Student: Which surface of Acetobacter lysozyme does this minibinder cover?

Target: MQLATIKDTVIAPALERLGLGGGAGVALVLGTGLVETGYRTMRQYGGGPALGWFQMEPRTHDDIWRNFLPAHPTLARALRGLAGTSTPHAGLMAGAAGQPYAAAMCRLAFYRSPLPLPAGDNPVGLCAFWKRVYNTPAGKGQADAARVALFGQAVLCATAPAPDSHDPERP

Starting binder: MTRKEKKRRILTNLLEFLQEQRRKYSRKRKRAGRDGDDEALRDASSEIAQIDAAIAEVKEMLKELDQ

Structure prediction before any mutation:
Amino acid sequence: MQLATIKDTVIAPALERLGLGGGAGVALVLGTGLVETGYRTMRQYGGGPALGWFQMEPRTHDDIWRNFLPAHPTLARALRGLAGTSTPHAGLMAGAAGQPYAAAMCRLAFYRSPLPLPAGDNPVGLCAFWKRVYNTPAGKGQADAARVALFGQAVLCATAPAPDSHDPERP
Amino acid sequence: MTRKEKKRRILTNLLEFLQEQRRKYSRKRKRAGRDGDDEALRDASSEIAQIDAAIAEVKEMLKELDQ
Repeated sequence: MQLATIKDTVIAPALERLGLGGGAGVALVLGTGLVETGYRTMRQYGGGPALGWFQMEPRTHDDIWRNFLPAHPTLARALRGLAGTSTPHAGLMAGAAGQPYAAAMCRLAFYRSPLPLPAGDNPVGLCAFWKRVYNTPAGKGQADAARVALFGQAVLCATAPAPDSHDPERP
Repeated sequence: MTRKEKKRRILTNLLEFLQEQRRKYSRKRKRAGRDGDDEALRDASSEIAQIDAAIAEVKEMLKELDQ
């Protein structure tokens, strides 16, 4: 599946459903999937607990629901809509059909951070933000520079014709 | 700024970053070789190979923008 198709059919719509779909948010989530799985798998290599394209662990998912979403009922409602009739945890495991929900959860992992969202045209900044906030062992064996290049691909893909590519959203 | 100009700016900045990172790991590789540190030598060589692949890809993208 081409990166532009993933952006247009999965990530951008899911983030728009949350009201968190500005260009920087889309680039960040798109790049996160590139670094975590390359969109080639939904299970952690070696059988670890991380799930889906964005490799969210069940404990991180459950923590967002337990400790963040009670104060954000509009976001919680949007997430239940994306999960459909599944329990929210099962949404991460639902294969390709679950990836809009997984993308939304990925975006929320960044949104709950007090740190400002980096510029959507800044691969170096986005990669650093992912490393600091998302904090996974993804890309073991990948150079830091190779990860930045993957965020470069995400930025180029997410660089829509919109004149304002900087996302004013704050987590 | 046009879409082509925005893409060129992003790619140029990315290329500069990758070239700086290559210089960093080139110095690490030289030091590891001098010190006989085989693990550090392998690690730095792997980093440089990945950086070189990324640089080549970025340069190809810049070339395509000029067509």

Tutor: Mainly a nonpolar helical face running from the target's A145 to L156, with D121, V124 and P161 alongside. The binder's first helix lies along it, and its second reaches the A145 end. All structures and outcomes here are unverified predictions from a model, not measurements.

Student: The first trial changes the binder's R to V at position 3 and I to A at position 51. R3 rests on the target's P161, and I51 on its A145. What happens?

Tutor: The pair is predicted to be advantageous and becomes the baseline, the best design so far. V3 only grazes T159, and A51 only grazes A145. The binder's K7, I10 and A54 gain the target's T159, P123 and A145 respectively, while L14, F17 and Q21 lose contacts. Smaller side chains may let the helices settle differently, though neither substitution can be credited alone.

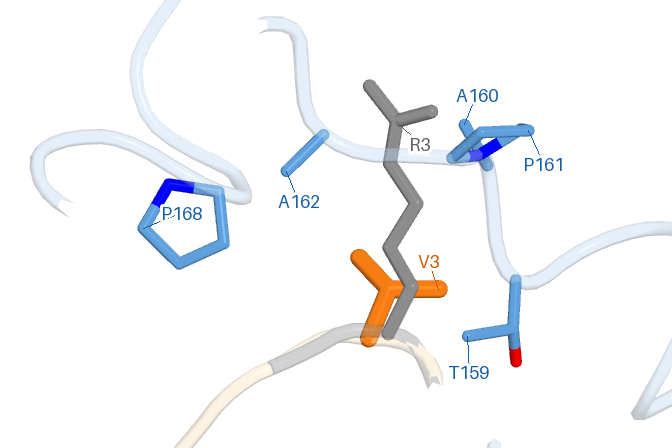
R to V at position 3 near T159 and P161, the old binder overlaid on the new pose, with the old side chain gray, the new orange and target residues blue. Only one of the repeated predictions is pictured each time, with dashes for its possible hydrogen bonds; only those that persist from model to model count as bonds in the text.

Student: What about K to E at position 7 with M to I at position 61? K7 lies against the target's L156 and T159, and M61 against Q153 and L156.

Tutor: Predicted affinity is much lower. E7 keeps L156 but loses T159, I61 hardly reaches L156, and the binder's A54 leaves A145. The longer originals probably cover this surface better.

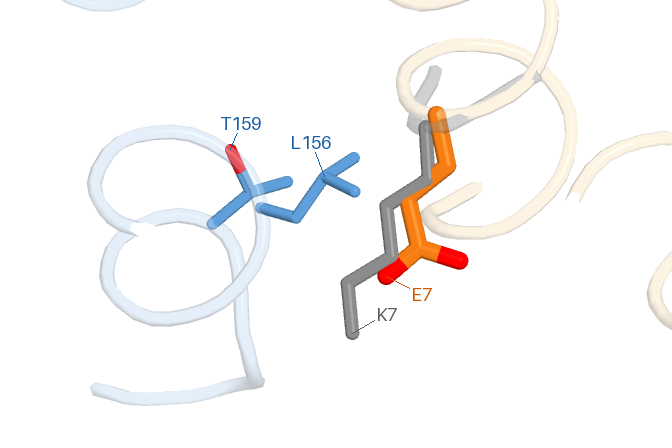
K to E at position 7, beside L156 and T159.

Student: Next come M to L at position 1, which has no lasting target contact, and L to N at position 18, which sits on A145.

Tutor: The modelled interaction gets weaker. L1 stays free and N18 merely brushes A145. The binder's Q50 gains a hydrogen bond to the A146 backbone, but K7 loses T159 and A54 loses A145. A polar amide is likely a poor replacement for leucine against alanine.

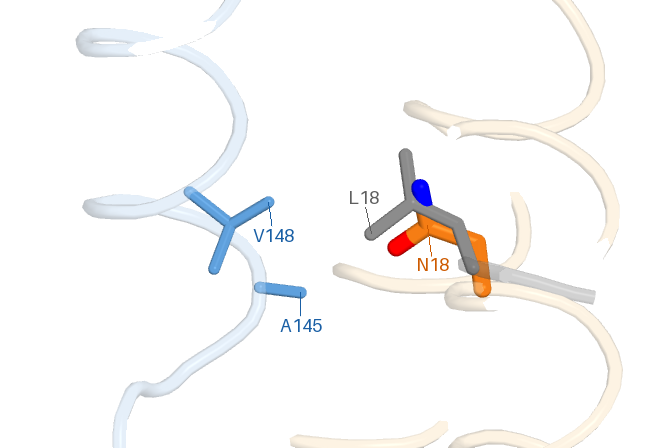
L to N at position 18, with A145 and V148.

Student: And V to Y at position 3 with K to L at position 7? V3 grazes T159, while K7 contacts L156 and T159.

Tutor: That is predicted to be severely damaging. Yet Y3 spreads over T159, A160 and P161, and L7 keeps both of the lysine's partners. The contacts don't explain the loss.

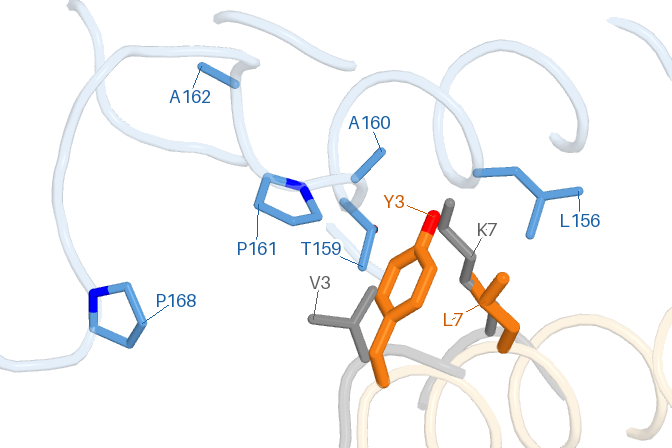
V to Y at position 3 and K to L at position 7, near L156, T159, A160 and P161.

Student: Now F to Y at position 17 and Q to S at position 50. F17 leans on the target's V124 and V148, and Q50 now just skims D144, A145 and A146.

Tutor: Predicted affinity is higher, so both enter the baseline. Y17 retains both valines, and S50 forms a hydrogen bond to the A146 backbone. A short hydroxyl side chain plausibly suits this close approach to the main chain, although the tyrosine may contribute too.

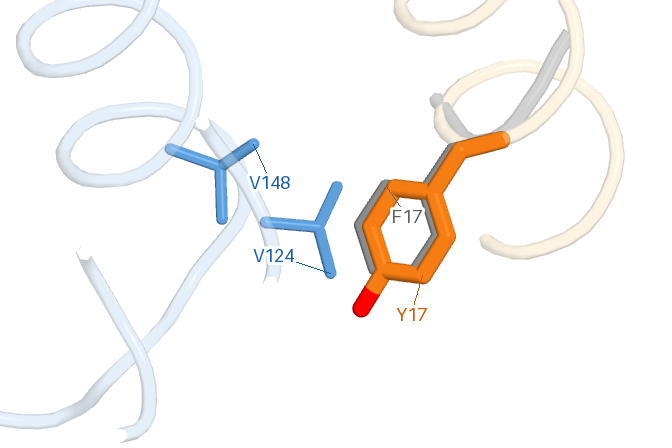
F to Y at position 17, beside V124 and V148.

Student: How do Y to L at position 17 and L to W at position 18 fare? Y17 covers those valines, and L18 touches A145.

Tutor: The modelled interaction gets far weaker, and no reliable pose emerges, so there are no new contacts to read. Losing the aromatic ring, crowding A145 with tryptophan, or both could be responsible.

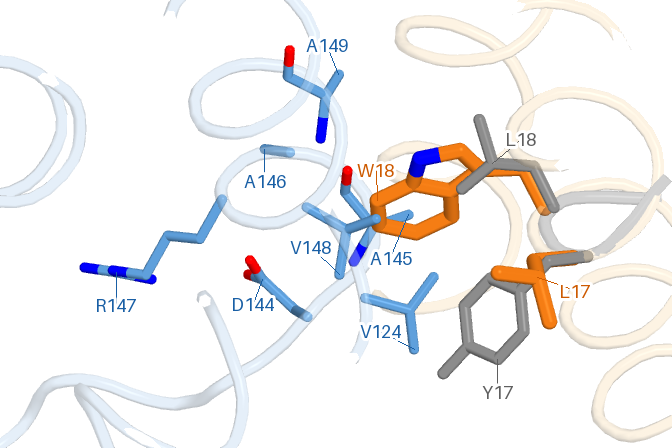
Y to L at position 17 and L to W at position 18, overlaid on the earlier pose near V124, A145 and V148.

Student: Take K to R at position 6 with Y to M at position 17. K6 rests on the target's T159, and Y17 on V124 and V148.

Tutor: Together they are predicted to be very damaging. R6 scarcely touches T159, and M17 keeps only V124. The binder's R9 also loses its salt bridge to D121, and I10 loses L156. A flat ring at 17 may brace the helix better than a flexible chain.

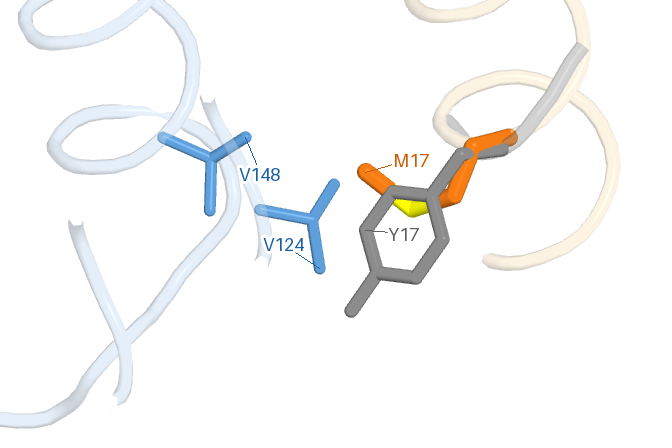
Y to M at position 17, with V124 and V148.

Student: What of R to K at position 9 and I to F at position 10? R9 makes that salt bridge, and I10 nestles among the target's D121, P123, V155 and L156.

Tutor: Predicted affinity is far lower. K9 has no stable partner, and F10 trades D121 for G152. The binder's V3 loses P161, while K6 and K7 lose T159. The bulky ring may lever this end of the helix away, and the missing bridge could add to the cost.

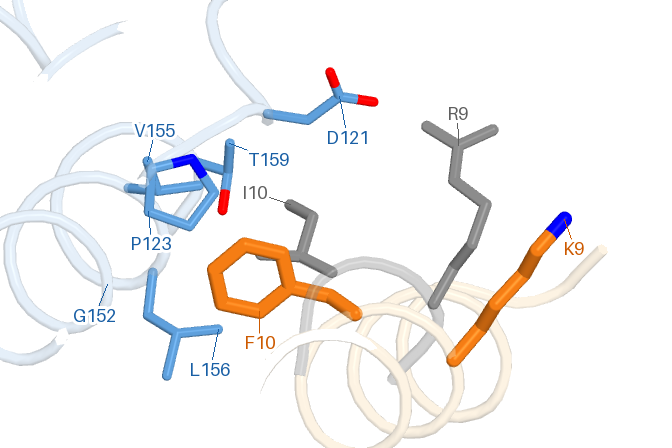
R to K at position 9 and I to F at position 10, near D121, P123, G152, V155 and L156.

Student: Then L to F at position 18 and E to D at position 47? L18 sits on A145, and E47 is near the target's D144, which is also negative.

Tutor: They are predicted to be tolerated, with about no change, so the baseline stays. F18 reaches A145, V148 and A149, and D47 lies against Q142, hydrogen bonding to its backbone. However, the binder's A54 loses A145 and M61 loses Q153, so gains and losses may cancel.

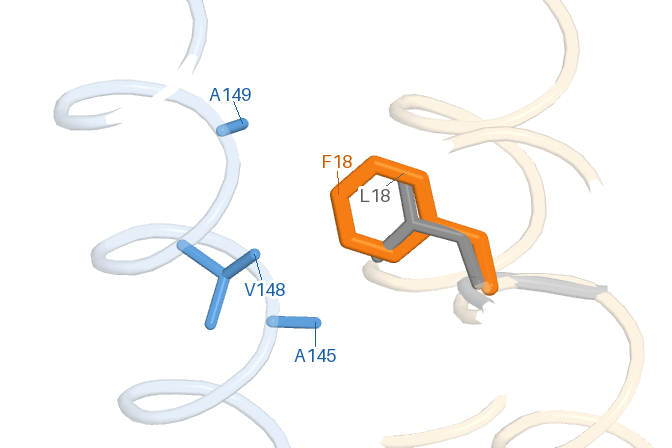
L to F at position 18, with A145, V148 and A149.

Student: Consider V to R at position 3 and I to V at position 10. In this baseline V3 contacts A160 and P161, and I10 has D121, P123, V155 and L156.

Tutor: The modelled interaction gets weaker. Both new residues keep the same partners, so contacts alone give no explanation. Valine may fill the hollow at 10 less completely, or arginine may suit the nonpolar loop poorly.

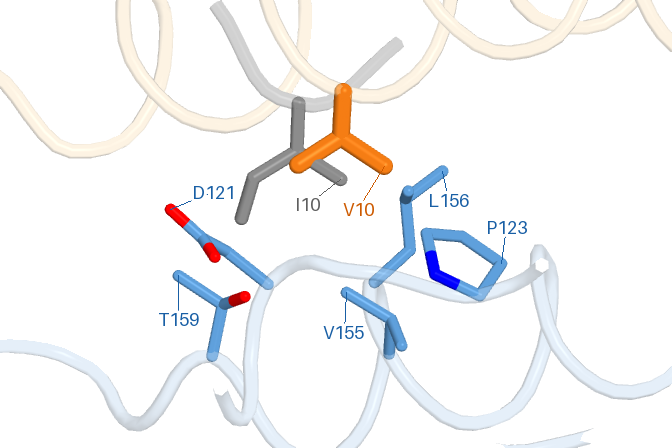
I to V at position 10, among D121, P123, V155 and L156.

Student: What about V to K at position 3, which lies on A160 and P161, with S to W at position 50, which bonds to the A146 backbone?

Tutor: Predicted affinity is much lower, and the binder has no dependable placement. Tryptophan removes the hydroxyl and probably overcrowds that spot, though the lysine may share the blame.

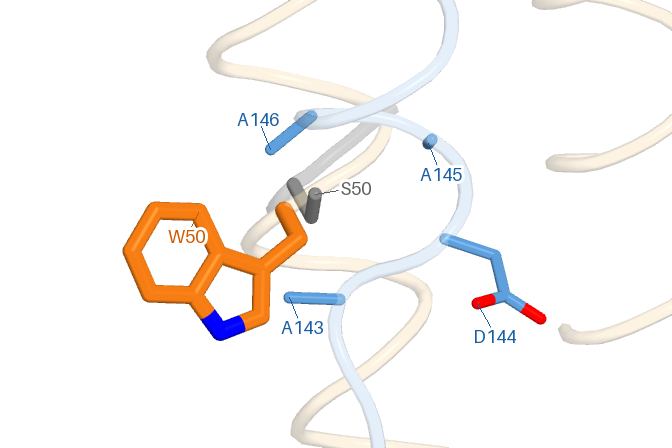
S to W at position 50, near D144, A145 and A146.

Student: And I to L at position 10 with S to Y at position 50? I10 sits between P123 and L156 and their neighbours, and S50 has its bond to A146.

Tutor: This is predicted to be strongly damaging, and the pose is again uncertain. Tyrosine's hydroxyl sits much farther out than serine's, so it is unlikely to make the same bond. Leucine's different branching may also fit poorly.

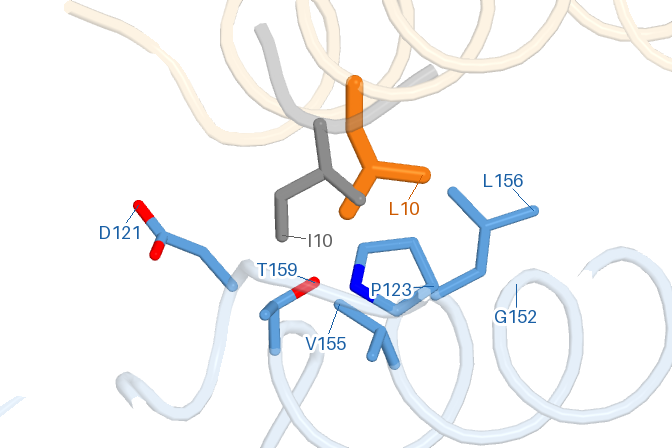
I to L at position 10, with D121, P123, V155 and L156.

Student: Next are K to V at position 7 and L to G at position 14. K7 contacts L156 and T159, while L14 lightly touches the target's P123, V124, V148 and G152.

Tutor: The modelled interaction gets much weaker, with no trustworthy pose. Glycine removes nonpolar bulk, and both new residues favor helices less than the old ones, so the first helix itself may suffer.

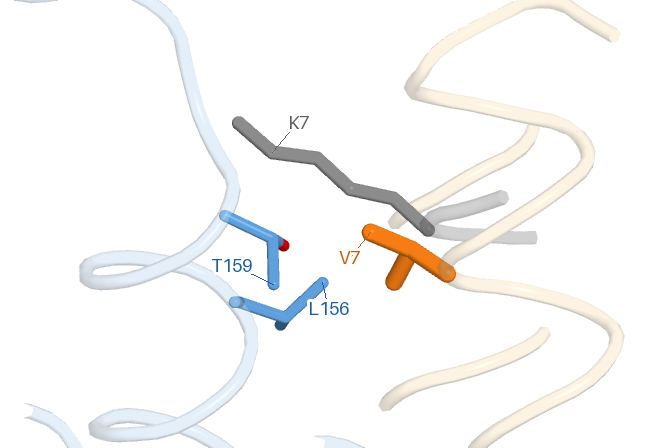
K to V at position 7, beside L156 and T159.

Student: Another trial combines R to Q at position 9, L to Y at position 14, A to G at position 54 and M to E at position 61. R9 pairs with D121, L14 brushes the patch around P123, A54 touches A145, and M61 touches Q153.

Tutor: Predicted affinity is lower, and the binder adopts a different pose. Y14 lies against the target's Y39, W53 and A96, hydrogen bonding to W53 and the Y39 backbone. E61 meets G95 and A96, bonding to the A96 backbone. Q9 grazes the target's T9, and G54 has no steady partner. These new contacts apparently fail to repay those abandoned.

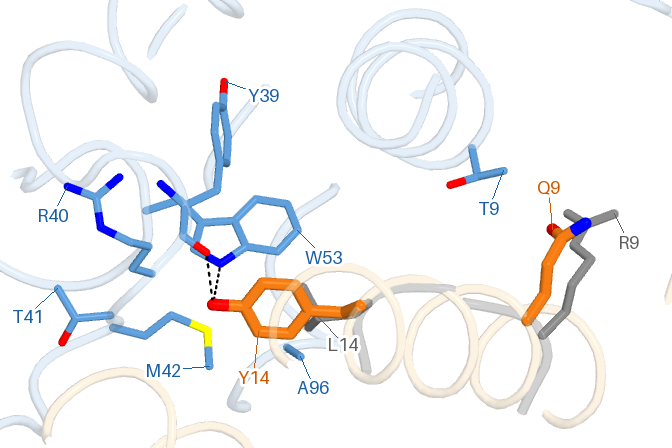
L to Y at position 14 and R to Q at position 9, the old binder overlaid on the new pose near T9, Y39, W53 and A96.

Student: What about V to H at position 3 and L to V at position 14? V3 rests on A160 and P161, and L14 skims P123, V124, V148 and G152.

Tutor: The pair is predicted to be damaging. H3 keeps only P161, and V14 settles against P123. The binder's L18 gains V148, but K7 loses T159 and S50 loses its A146 bond. A small shift may be loosening both ends of the interface.

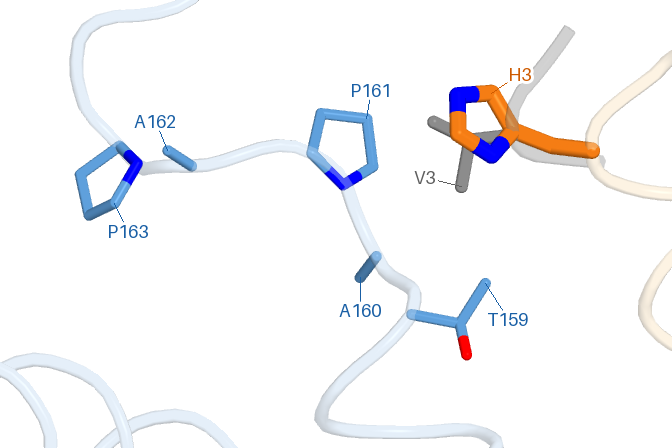
V to H at position 3, near A160 and P161.

Student: Now K to R at position 6, E to Q at position 47, A to K at position 53 and E to H at position 57. K6 rests on T159, E47 is close to D144, A53 has no steady contact, and E57 grazes the target's A149 and Q153.

Tutor: The modelled interaction gets stronger, and all are carried forward. H57 sits against A149 and Q153, Q47 brushes Q142 and D144, R6 brushes T159 and A160, and K53 stays free. The binder's M61 gains L156, while Y17 loses V148. Relief of repulsion at D144 and better packing at 57 are plausible causes, but neither is isolated. R6 also appeared beside M17, which suggests methionine was the problem there.

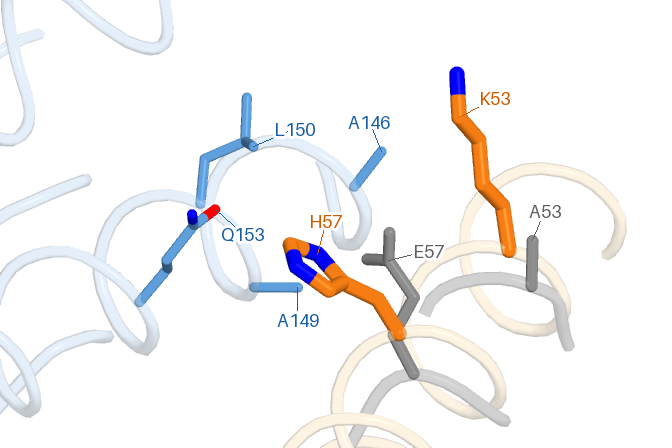
E to H at position 57 and A to K at position 53, near A149 and Q153.

Student: Which design is best overall?

Tutor: That one, with a confidently modelled interface and much higher predicted affinity than the start: MTVKERKRRILTNLLEYLQEQRRKYSRKRKRAGRDGDDEALRDASSQIASADKAIAHVKEMLKELDQ

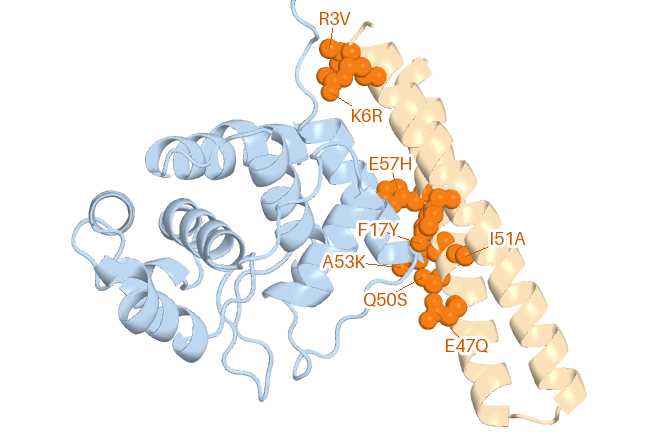
The final complex, target pale blue and binder pale orange, with side chains that differ from the start as orange spheres.

Student: So what does this target want from a binder?

Tutor: The predictions favor a closely fitted nonpolar face on the first helix: isoleucine at 10 among the target's D121, P123, V155 and L156, leucines at 11, 14 and 18 against L156, P123 and A145, and an aromatic ring at 17 on V124. Small valine at 3 suits P161, and lysine at 7 spans L156 and T159.

On the second helix they favor serine at 50, which in the final design hydrogen bonds to D144 and the backbone of A145 and A146, with alanines at 51 and 54 and a neutral residue at 47. Histidine at 57 covers A149 and Q153, and methionine at 61 covers Q153 and L156.

Since substitutions came in groups, the warnings are inferences: avoid bulk at 3 and 50, reshaping 10 or 14, replacing the lysine at 7, losing the ring at 17, and a small polar residue at 18.